The site on the baseplate assembly protein of a Chloroflexota bacterium posed a mixed chemical problem. An antibody had to accommodate an aspartate-rich helix and loop, exposed hydrophobic side chains and the backbone of a β-strand, paying for every polar group it took out of water.

Target sequence: MKNLVLPVTELPAGTRITTEGALTAQDLDDALATADPGALVALLDQHLFIAAYFRTFTVQKAGGKTTDIECIVLLFPDKAGPQAVVSGRGDAMLAFGYRPISVRQTFGDSSRAMSIDGVIRDPSGAQISVTNVRVLYALANVVVQISIQDDPKNVDPLDGVELASRELQYLRLSAPLAPPK

Starting antibody Fv: VH: DVQLQESGPSLVKPSQTLSLTCSVTGDVSKYAPWSWIRKFPGNRLEYMGFVEGNGFALYNPSLKSRISITRDTSKNQYYLDLNSVTTEDTATYYCANLRRDYWGQGTLVTVSA VL: DIVLTQSPATLSVTPGNSVSLSCRASQSVSSRLHWYQQKSHESPRLLIKYASTLESGIPSRFSGSGSGTDFTLSINSVETEDFGMYFCQQAYGFPLTFGGGTKLEIK

Structure prediction before any mutation:
Amino acid sequence: MKNLVLPVTELPAGTRITTEGALTAQDLDDALATADPGALVALLDQHLFIAAYFRTFTVQKAGGKTTDIECIVLLFPDKAGPQAVVSGRGDAMLAFGYRPISVRQTFGDSSRAMSIDGVIRDPSGAQISVTNVRVLYALANVVVQISIQDDPKNVDPLDGVELASRELQYLRLSAPLAPPK
Amino acid sequence: DVQLQESGPSLVKPSQTLSLTCSVTGDVSKYAPWSWIRKFPGNRLEYMGFVEGNGFALYNPSLKSRISITRDTSKNQYYLDLNSVTTEDTATYYCANLRRDYWGQGTLVTVSA
Amino acid sequence: DIVLTQSPATLSVTPGNSVSLSCRASQSVSSRLHWYQQKSHESPRLLIKYASTLESGIPSRFSGSGSGTDFTLSINSVETEDFGMYFCQQAYGFPLTFGGGTKLEIK
């Protein structure tokens, strides 16, 4: 599982891994904020979900500011599960207020790229406006969600698309993918 | 065996900040989003917003910049701050995990001079 | 905001009889509509999710139907423990919204 997740070497020098670990189906249903309680657990069970792993990163910037990045990979026995997640999770994100991003290129077997504006609280307790860009794509028996979060003026929606493209290239060329029989 | 308990003042004066704490006990994913919902006199429910495990929050536009929802993962606590309150903010306030149908007991906050 | 209109506002029923509660959305919410019960001095309790799926532990006398804009909660053979408030809630768009409620009371 660790080898399927975006490696830190694909990110700017000085980027730090902040957290990582395995996720259960219930962890995924909790972590992936949707309006549909239990729907993701049911979809994962239907498609014989095997495992998930996540890694978060912090890219340090001037003035103590950061860009936050998250990569989540889900593993299935075949390609049907990943494509179902892209469709169902993508539709849930749209309903939750995410807006589609126009992209010129296809990601993997299927993909969704979206953004939303919200807030976070910095270490001093100040509320900061942020944009969260999420790209969700299927490739063979895995599905990947890439998220990038920063100040709206520092995040072009296409930056999340570019980061997802780097993970896709990593999966095709370097990571051990085992197509189901 | 998850329990949620709201705590904070039951009386707040107009123009002050209403501050509430939701304390969570039991085995709950630290990745779970937590919401605040209020029930006005007359049984109208209003969804106020949520905070995710990573600190990302989204608020009902009706509350604009008056609202802040935050968390302290080390204490397993979630906070609501509502600035510049008026008597129209008198309500029973609930913290909740809507995905798991976990609700606190609710705390009545009265805004009165 | 997506407005949910519940009718009737109050419904008086003799225990043992059946009732239906209506929830109408100002726009399609697909099947992303949930029903909650709230008794006096209690927190809301989920009854029906996704218009028609009964939540675990809820008696089978409760059922839900509808999609799009028109939804119905049905209680077959009402019991004394069923009296209280009933709210619909849409989970289609942000902010999440609730209906105005239907009070179910003894006739």

All structures and effects on binding were computed, not measured, and may be mistaken. Each variant was built on the best design so far, called the template. Antibody residues are marked heavy or light and numbered sequentially along each chain; unmarked residues belong to the target.

## Variant 1: heavy 31

Heavy p.Tyr31Arg replaced a ring that lay against Leu23 and Ala31. The modelled interface improved, and this became the template. The arginine kept the Ala31 contact and formed a salt bridge with Glu70, which may have helped in this particular background.

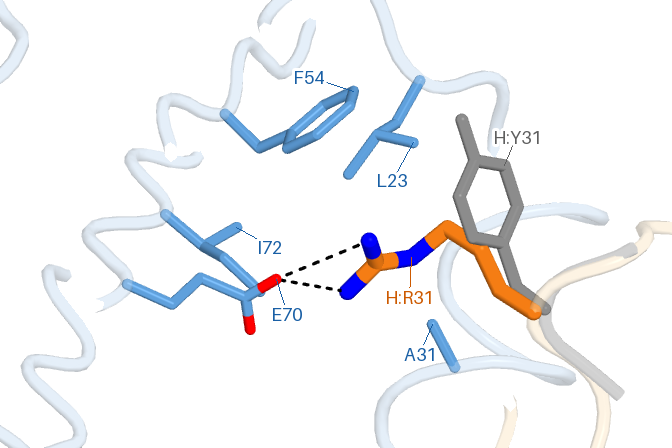
Heavy p.Tyr31Arg near Leu23, Ala31 and Glu70, with the old side chain gray, the new one orange and target residues blue. Only one of the repeated predictions is pictured each time, with dashes for its possible hydrogen bonds; the text goes by what most predictions agree on, which may be fewer bonds.

## Variant 2: heavy 54 and 59, light 91

Heavy p.Asn54Asp and light p.Ala91Gly altered marginal contacts, while heavy p.Tyr59Glu replaced a tyrosine that touched Val119 and hydrogen-bonded to Gln127. Together they were predicted to impair binding. No reliable pose emerged, so the cause remained uncertain.

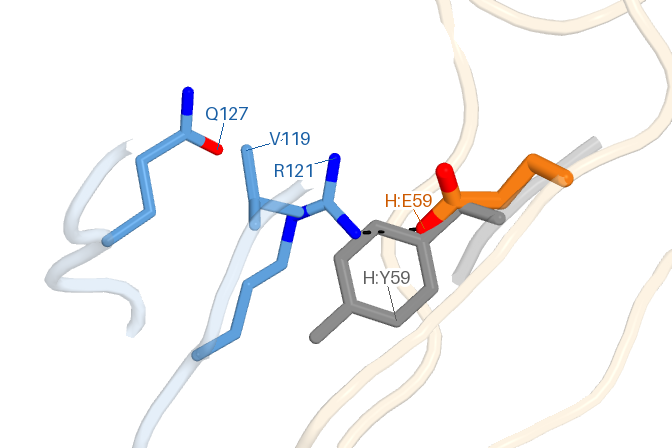
Heavy p.Tyr59Glu beside Val119, Arg121 and Gln127.

## Variant 3: heavy 99

Heavy p.Arg99Asn replaced an arginine that paired with Asp29 and touched Ala33 and Asp36. The modelled interface improved greatly, and the replacement was kept. Asparagine hydrogen-bonded to the backbone of Asp29, Ala33, Ala35 and Asp36. A short, neutral amide probably fitted this stretch better than a long cation.

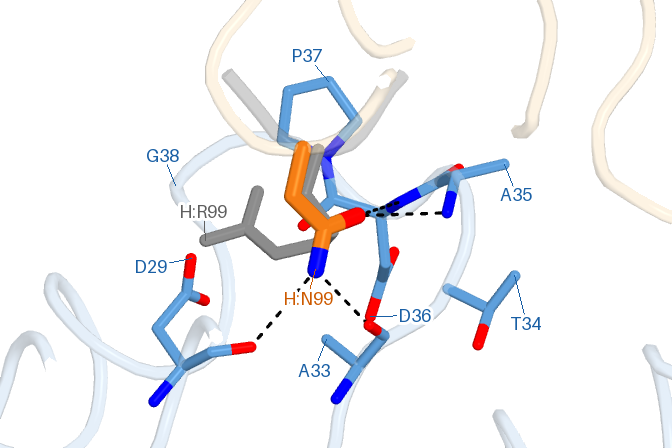
Heavy p.Arg99Asn with Asp29 and the loop from Ala33 to Gly38.

## Variant 4: heavy 56, 58 and 99

Heavy p.Phe56Val, p.Leu58Ala and p.Asn99Asp changed a ring spread over the strands around Ile116 and Val130, a leucine grazing that area, and the loop-binding amide. The modelled interface deteriorated sharply. Valine reached only Ile116, aspartate sat near the like-charged Asp29, and the backbone bond to Val119 disappeared. Lost packing and repulsion were both plausible causes, but could not be separated.

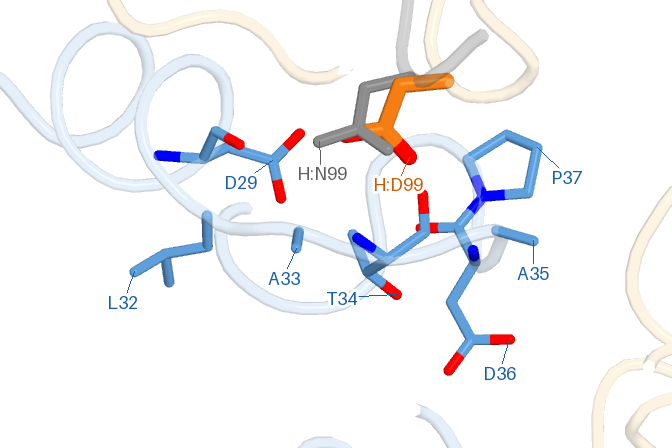
Heavy p.Asn99Asp near Asp29, Thr34 and Asp36.

## Variant 5: heavy 57, 58 and 100

This variant combined heavy p.Ala57Pro, p.Leu58Phe and p.Arg100Gly. The alanine had bonded backbone to backbone with Val119, the leucine had skimmed Ile116, and the arginine had paired with Asp30. The set was predicted to impair binding severely. Proline, which has no backbone NH, lost the Val119 bond, and glycine lost the salt bridge. These losses may have outweighed the phenylalanine's new packing against Phe96, Tyr98 and Ile116.

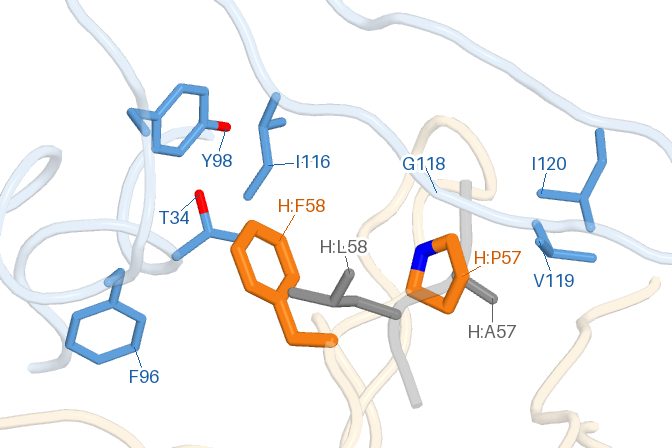
Heavy p.Leu58Phe and p.Ala57Pro with Phe96, Tyr98, Ile116 and Val119.

## Variant 6: heavy 31 and 32, light 32

Heavy p.Arg31Lys and light p.Arg32Lys exchanged the partners of Glu70 and Asp36, respectively, and heavy p.Ala32Ser changed a contact with Asp30. The modelled interface deteriorated. Both salt bridges survived and serine bonded to the Asp30 backbone, although the light-chain lysine missed Ala92. The contacts offered no clear explanation.

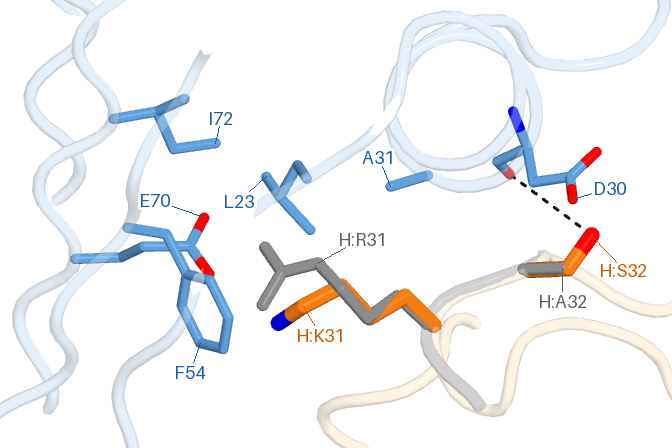
Heavy p.Arg31Lys and p.Ala32Ser near Asp30, Phe54 and Glu70.

## Variant 7: heavy 100

Heavy p.Arg100Ser changed only the arginine that rested on Gln26 and paired with Asp30. It was predicted to impair binding. Serine hydrogen-bonded to Gln26, but the salt bridge vanished, and heavy Ser29 and heavy Ala32 also left Asp30. The charge pair probably helped hold this helix against the antibody.

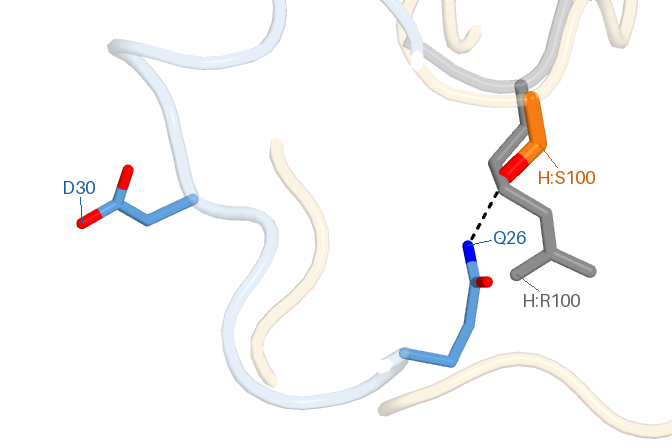
Heavy p.Arg100Ser beside Gln26 and Asp30.

## Variant 8: light 94

Light p.Phe94Leu replaced a ring in contact with Phe96. Predicted binding hardly changed, and the template stayed. Leucine touched Phe96 and Gly97, suggesting that an aliphatic side chain could serve here too.

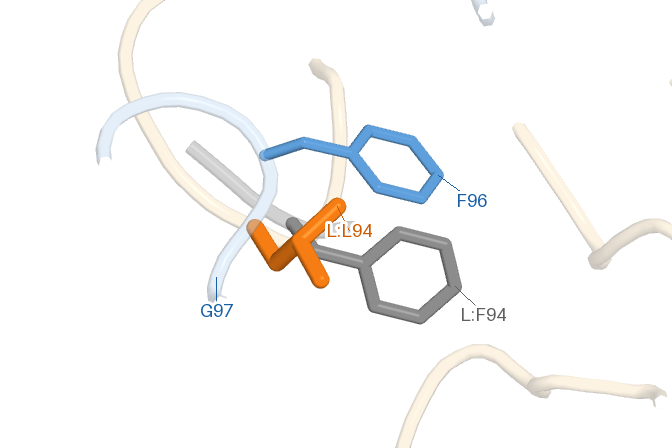
Light p.Phe94Leu with Phe96 and Gly97.

## Variant 9: heavy 31

Heavy p.Arg31Tyr put the original residue in place of the arginine contacting Ala31 and Glu70. The modelled interface was about as good as before, so arginine remained. Tyrosine kept only the Ala31 contact. The earlier advantage of arginine apparently depended on the surrounding design.

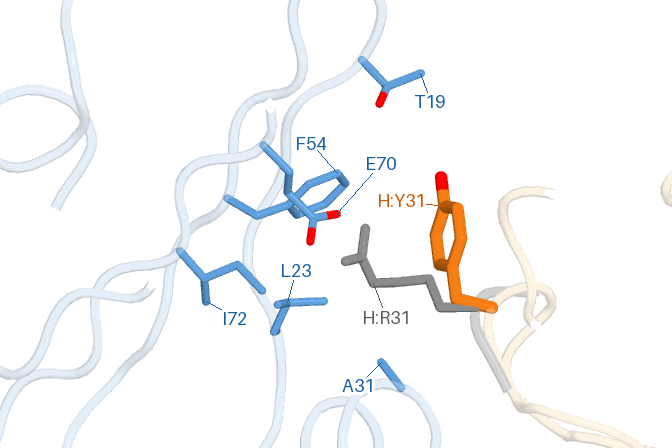
Heavy p.Arg31Tyr near Leu23, Ala31 and Glu70.

## Variant 10: heavy 56

Heavy p.Phe56Tyr added a hydroxyl to the ring covering Ile116, Asp117, Gly118, Val130, Asn132 and Gln149. The replacement was predicted to impair binding. Tyrosine retained only Ile116, Gly118 and Val130, perhaps because its hydroxyl was hard to accommodate without a hydrogen-bond partner.

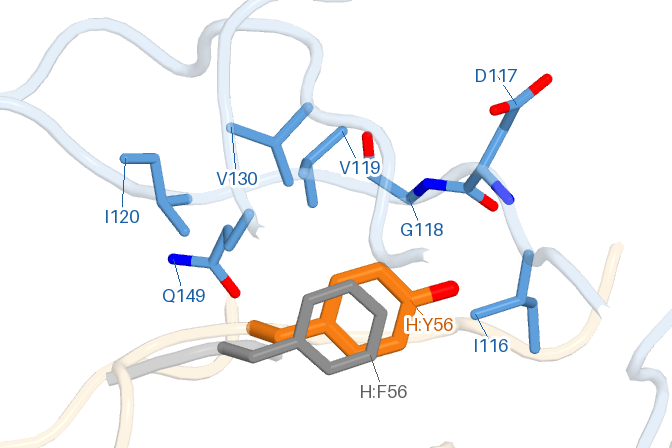
Heavy p.Phe56Tyr with Ile116, Gly118, Val130 and Gln149.

## Variant 11: light 92

Light p.Tyr92Ile replaced a residue that only brushed Ala95 and Phe96. The modelled interface held roughly steady, and the variant was not adopted. Isoleucine just reached Ala95, consistent with a peripheral position.

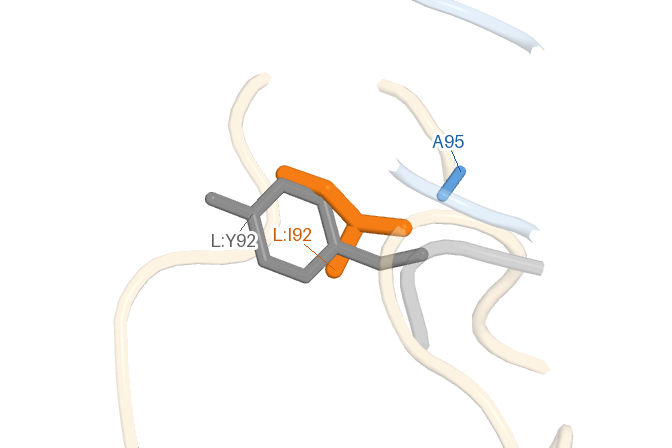
Light p.Tyr92Ile beside Ala95.

## Variant 12: heavy 58

Heavy p.Leu58Lys changed the leucine lying loosely against Ile116, Asp117 and Gly118. It was predicted to improve binding and entered the template. Lysine packed against Ile116 and hydrogen-bonded to the Asp117 backbone, so its hydrocarbon stem and polar tip probably both suited the strand. Elsewhere, heavy Asn99 lost its bonds to Ala33 and Ala35, while light His34 and light Lys49 gained bonds to that loop.

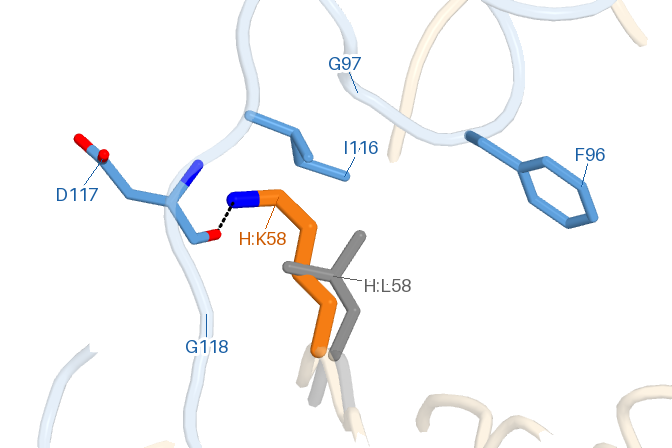
Heavy p.Leu58Lys near Gly97, Ile116 and Asp117.

## Variant 13: heavy 30

Heavy p.Lys30Pro altered a residue with no persistent target contact. Predicted binding was essentially unchanged, and lysine was retained. Proline made no lasting contact either, which probably explained the indifference.

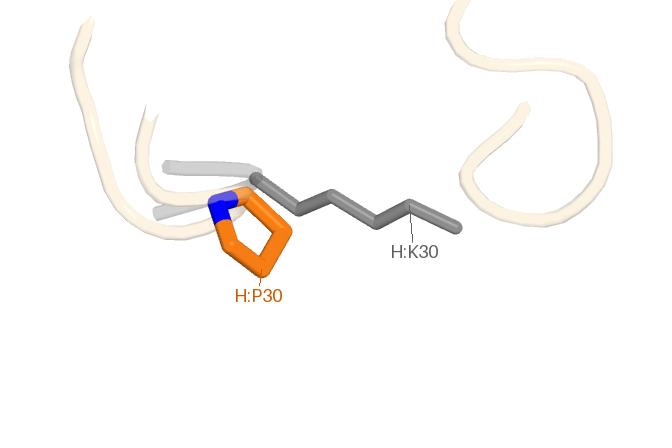
Heavy p.Lys30Pro, with no target residue close enough to draw.

## Variant 14: heavy 56

Heavy p.Phe56Tyr was tried in the newer template, where the ring covered Ile116, Asp117, Gly118 and Val130. The modelled interface deteriorated markedly. Tyrosine touched the same residues, while hydrogen bonds shifted around heavy Asn99. The hydroxyl again seemed unwelcome, though the contacts did not explain the size of the effect.

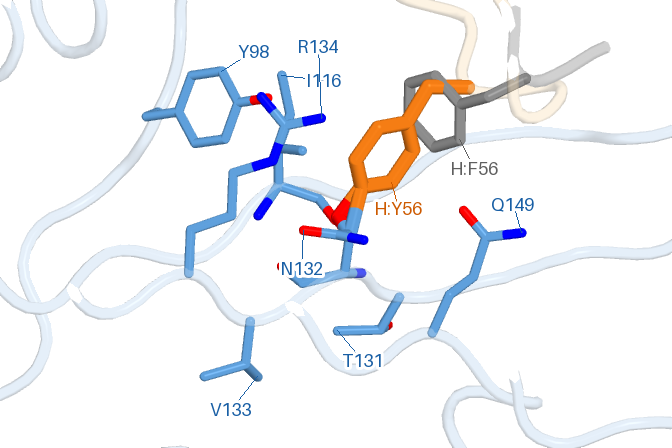
Heavy p.Phe56Tyr with Tyr98, Ile116, Asn132 and Arg134.

## Variant 15: heavy 50

Heavy p.Phe50Met exchanged a ring lying against Phe96 for a flexible chain. This was predicted to impair binding. Methionine still touched Phe96, but a flat, rigid ring may have matched it better.

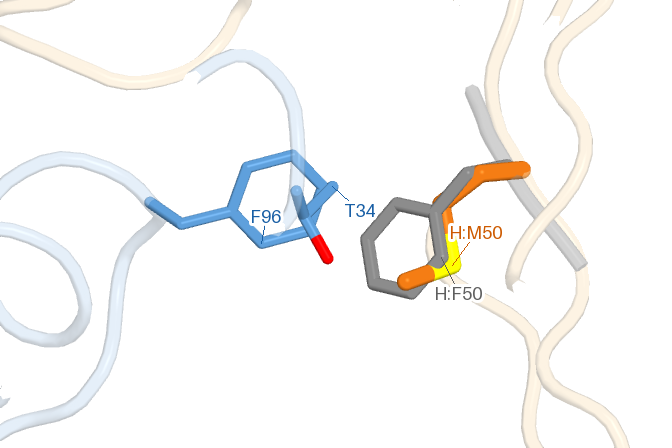
Heavy p.Phe50Met near Thr34 and Phe96.

## Variant 16: heavy 32 and 52, light 31

Heavy p.Ala32Ser changed a contact with Asp30, while heavy p.Glu52Ser and light p.Ser31Asn changed residues without stable target partners. The modelled interface improved, and all three were carried forward. Heavy Ser32 only grazed Asp30, and the other two remained unengaged. Heavy Asn99 and light Tyr50 gained bonds to the Asp36 backbone, and heavy Pro33 moved from Thr34 to Phe96. The benefit may have been indirect, and no single replacement could be credited.

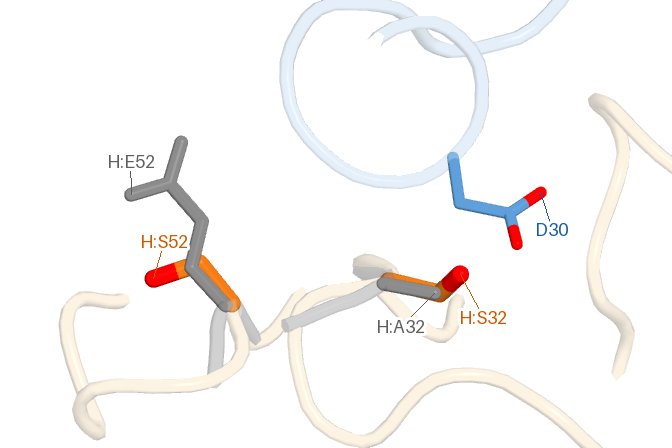
Heavy p.Ala32Ser and p.Glu52Ser, shown with Asp30.

## Variant 17: heavy 57

Heavy p.Ala57Phe enlarged the residue whose backbone bonded to Val119. It was predicted to impair binding greatly. The bond survived and the ring touched Val119, Ile120 and Gln127, but heavy Tyr59 lost its Val119 contact. The added bulk may have displaced this neighbour.

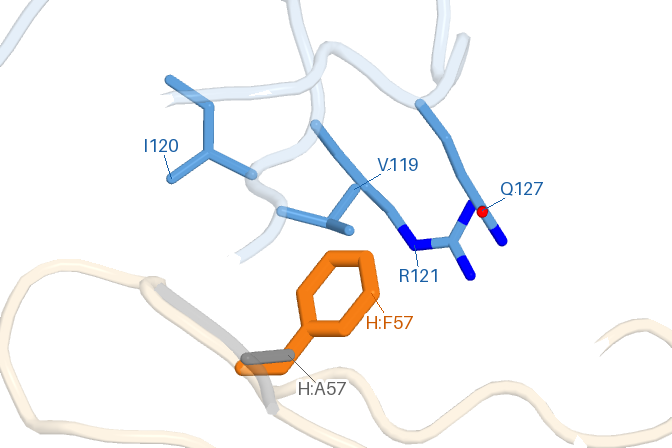
Heavy p.Ala57Phe beside Val119, Ile120 and Gln127.

## The resulting design

Variant 16 was the best overall, with a confidently modelled interface that had improved greatly over the start. It carried heavy p.Tyr31Arg, p.Ala32Ser, p.Glu52Ser, p.Leu58Lys and p.Arg99Asn, together with light p.Ser31Asn.

Final sequence: VH: DVQLQESGPSLVKPSQTLSLTCSVTGDVSKRSPWSWIRKFPGNRLEYMGFVSGNGFAKYNPSLKSRISITRDTSKNQYYLDLNSVTTEDTATYYCANLNRDYWGQGTLVTVSA VL: DIVLTQSPATLSVTPGNSVSLSCRASQSVSNRLHWYQQKSHESPRLLIKYASTLESGIPSRFSGSGSGTDFTLSINSVETEDFGMYFCQQAYGFPLTFGGGTKLEIK

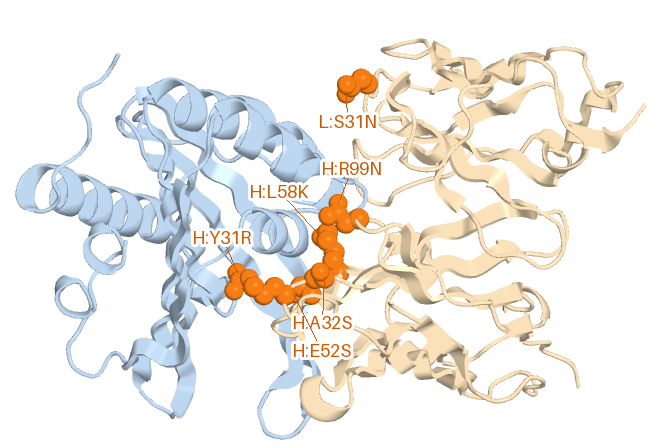
The final complex, with the target pale blue, the antibody pale orange and side chains that differ from the start as orange spheres.

## What the predictions favored

Along the acidic helix and loop, the predictions favored matching each position to its own partner. Heavy 99 did best as a neutral asparagine bonding to the target's backbone, whereas heavy 100 did best as an arginine paired with Asp30. Arginine at heavy 31 reached Glu70, although tyrosine later served about equally well.

On the strands, they favored phenylalanine at heavy 56, a small alanine with its backbone available to Val119 at heavy 57, and lysine at heavy 58. Against Phe96, phenylalanine was preferred at heavy 50, while light 94 also accepted leucine.

The predictions argued against a ring hydroxyl at heavy 56, bulk at heavy 57 and losing the salt bridge at heavy 100. Proline at heavy 57 and aspartate at heavy 99 also looked like choices to avoid, though each was tested only alongside other replacements.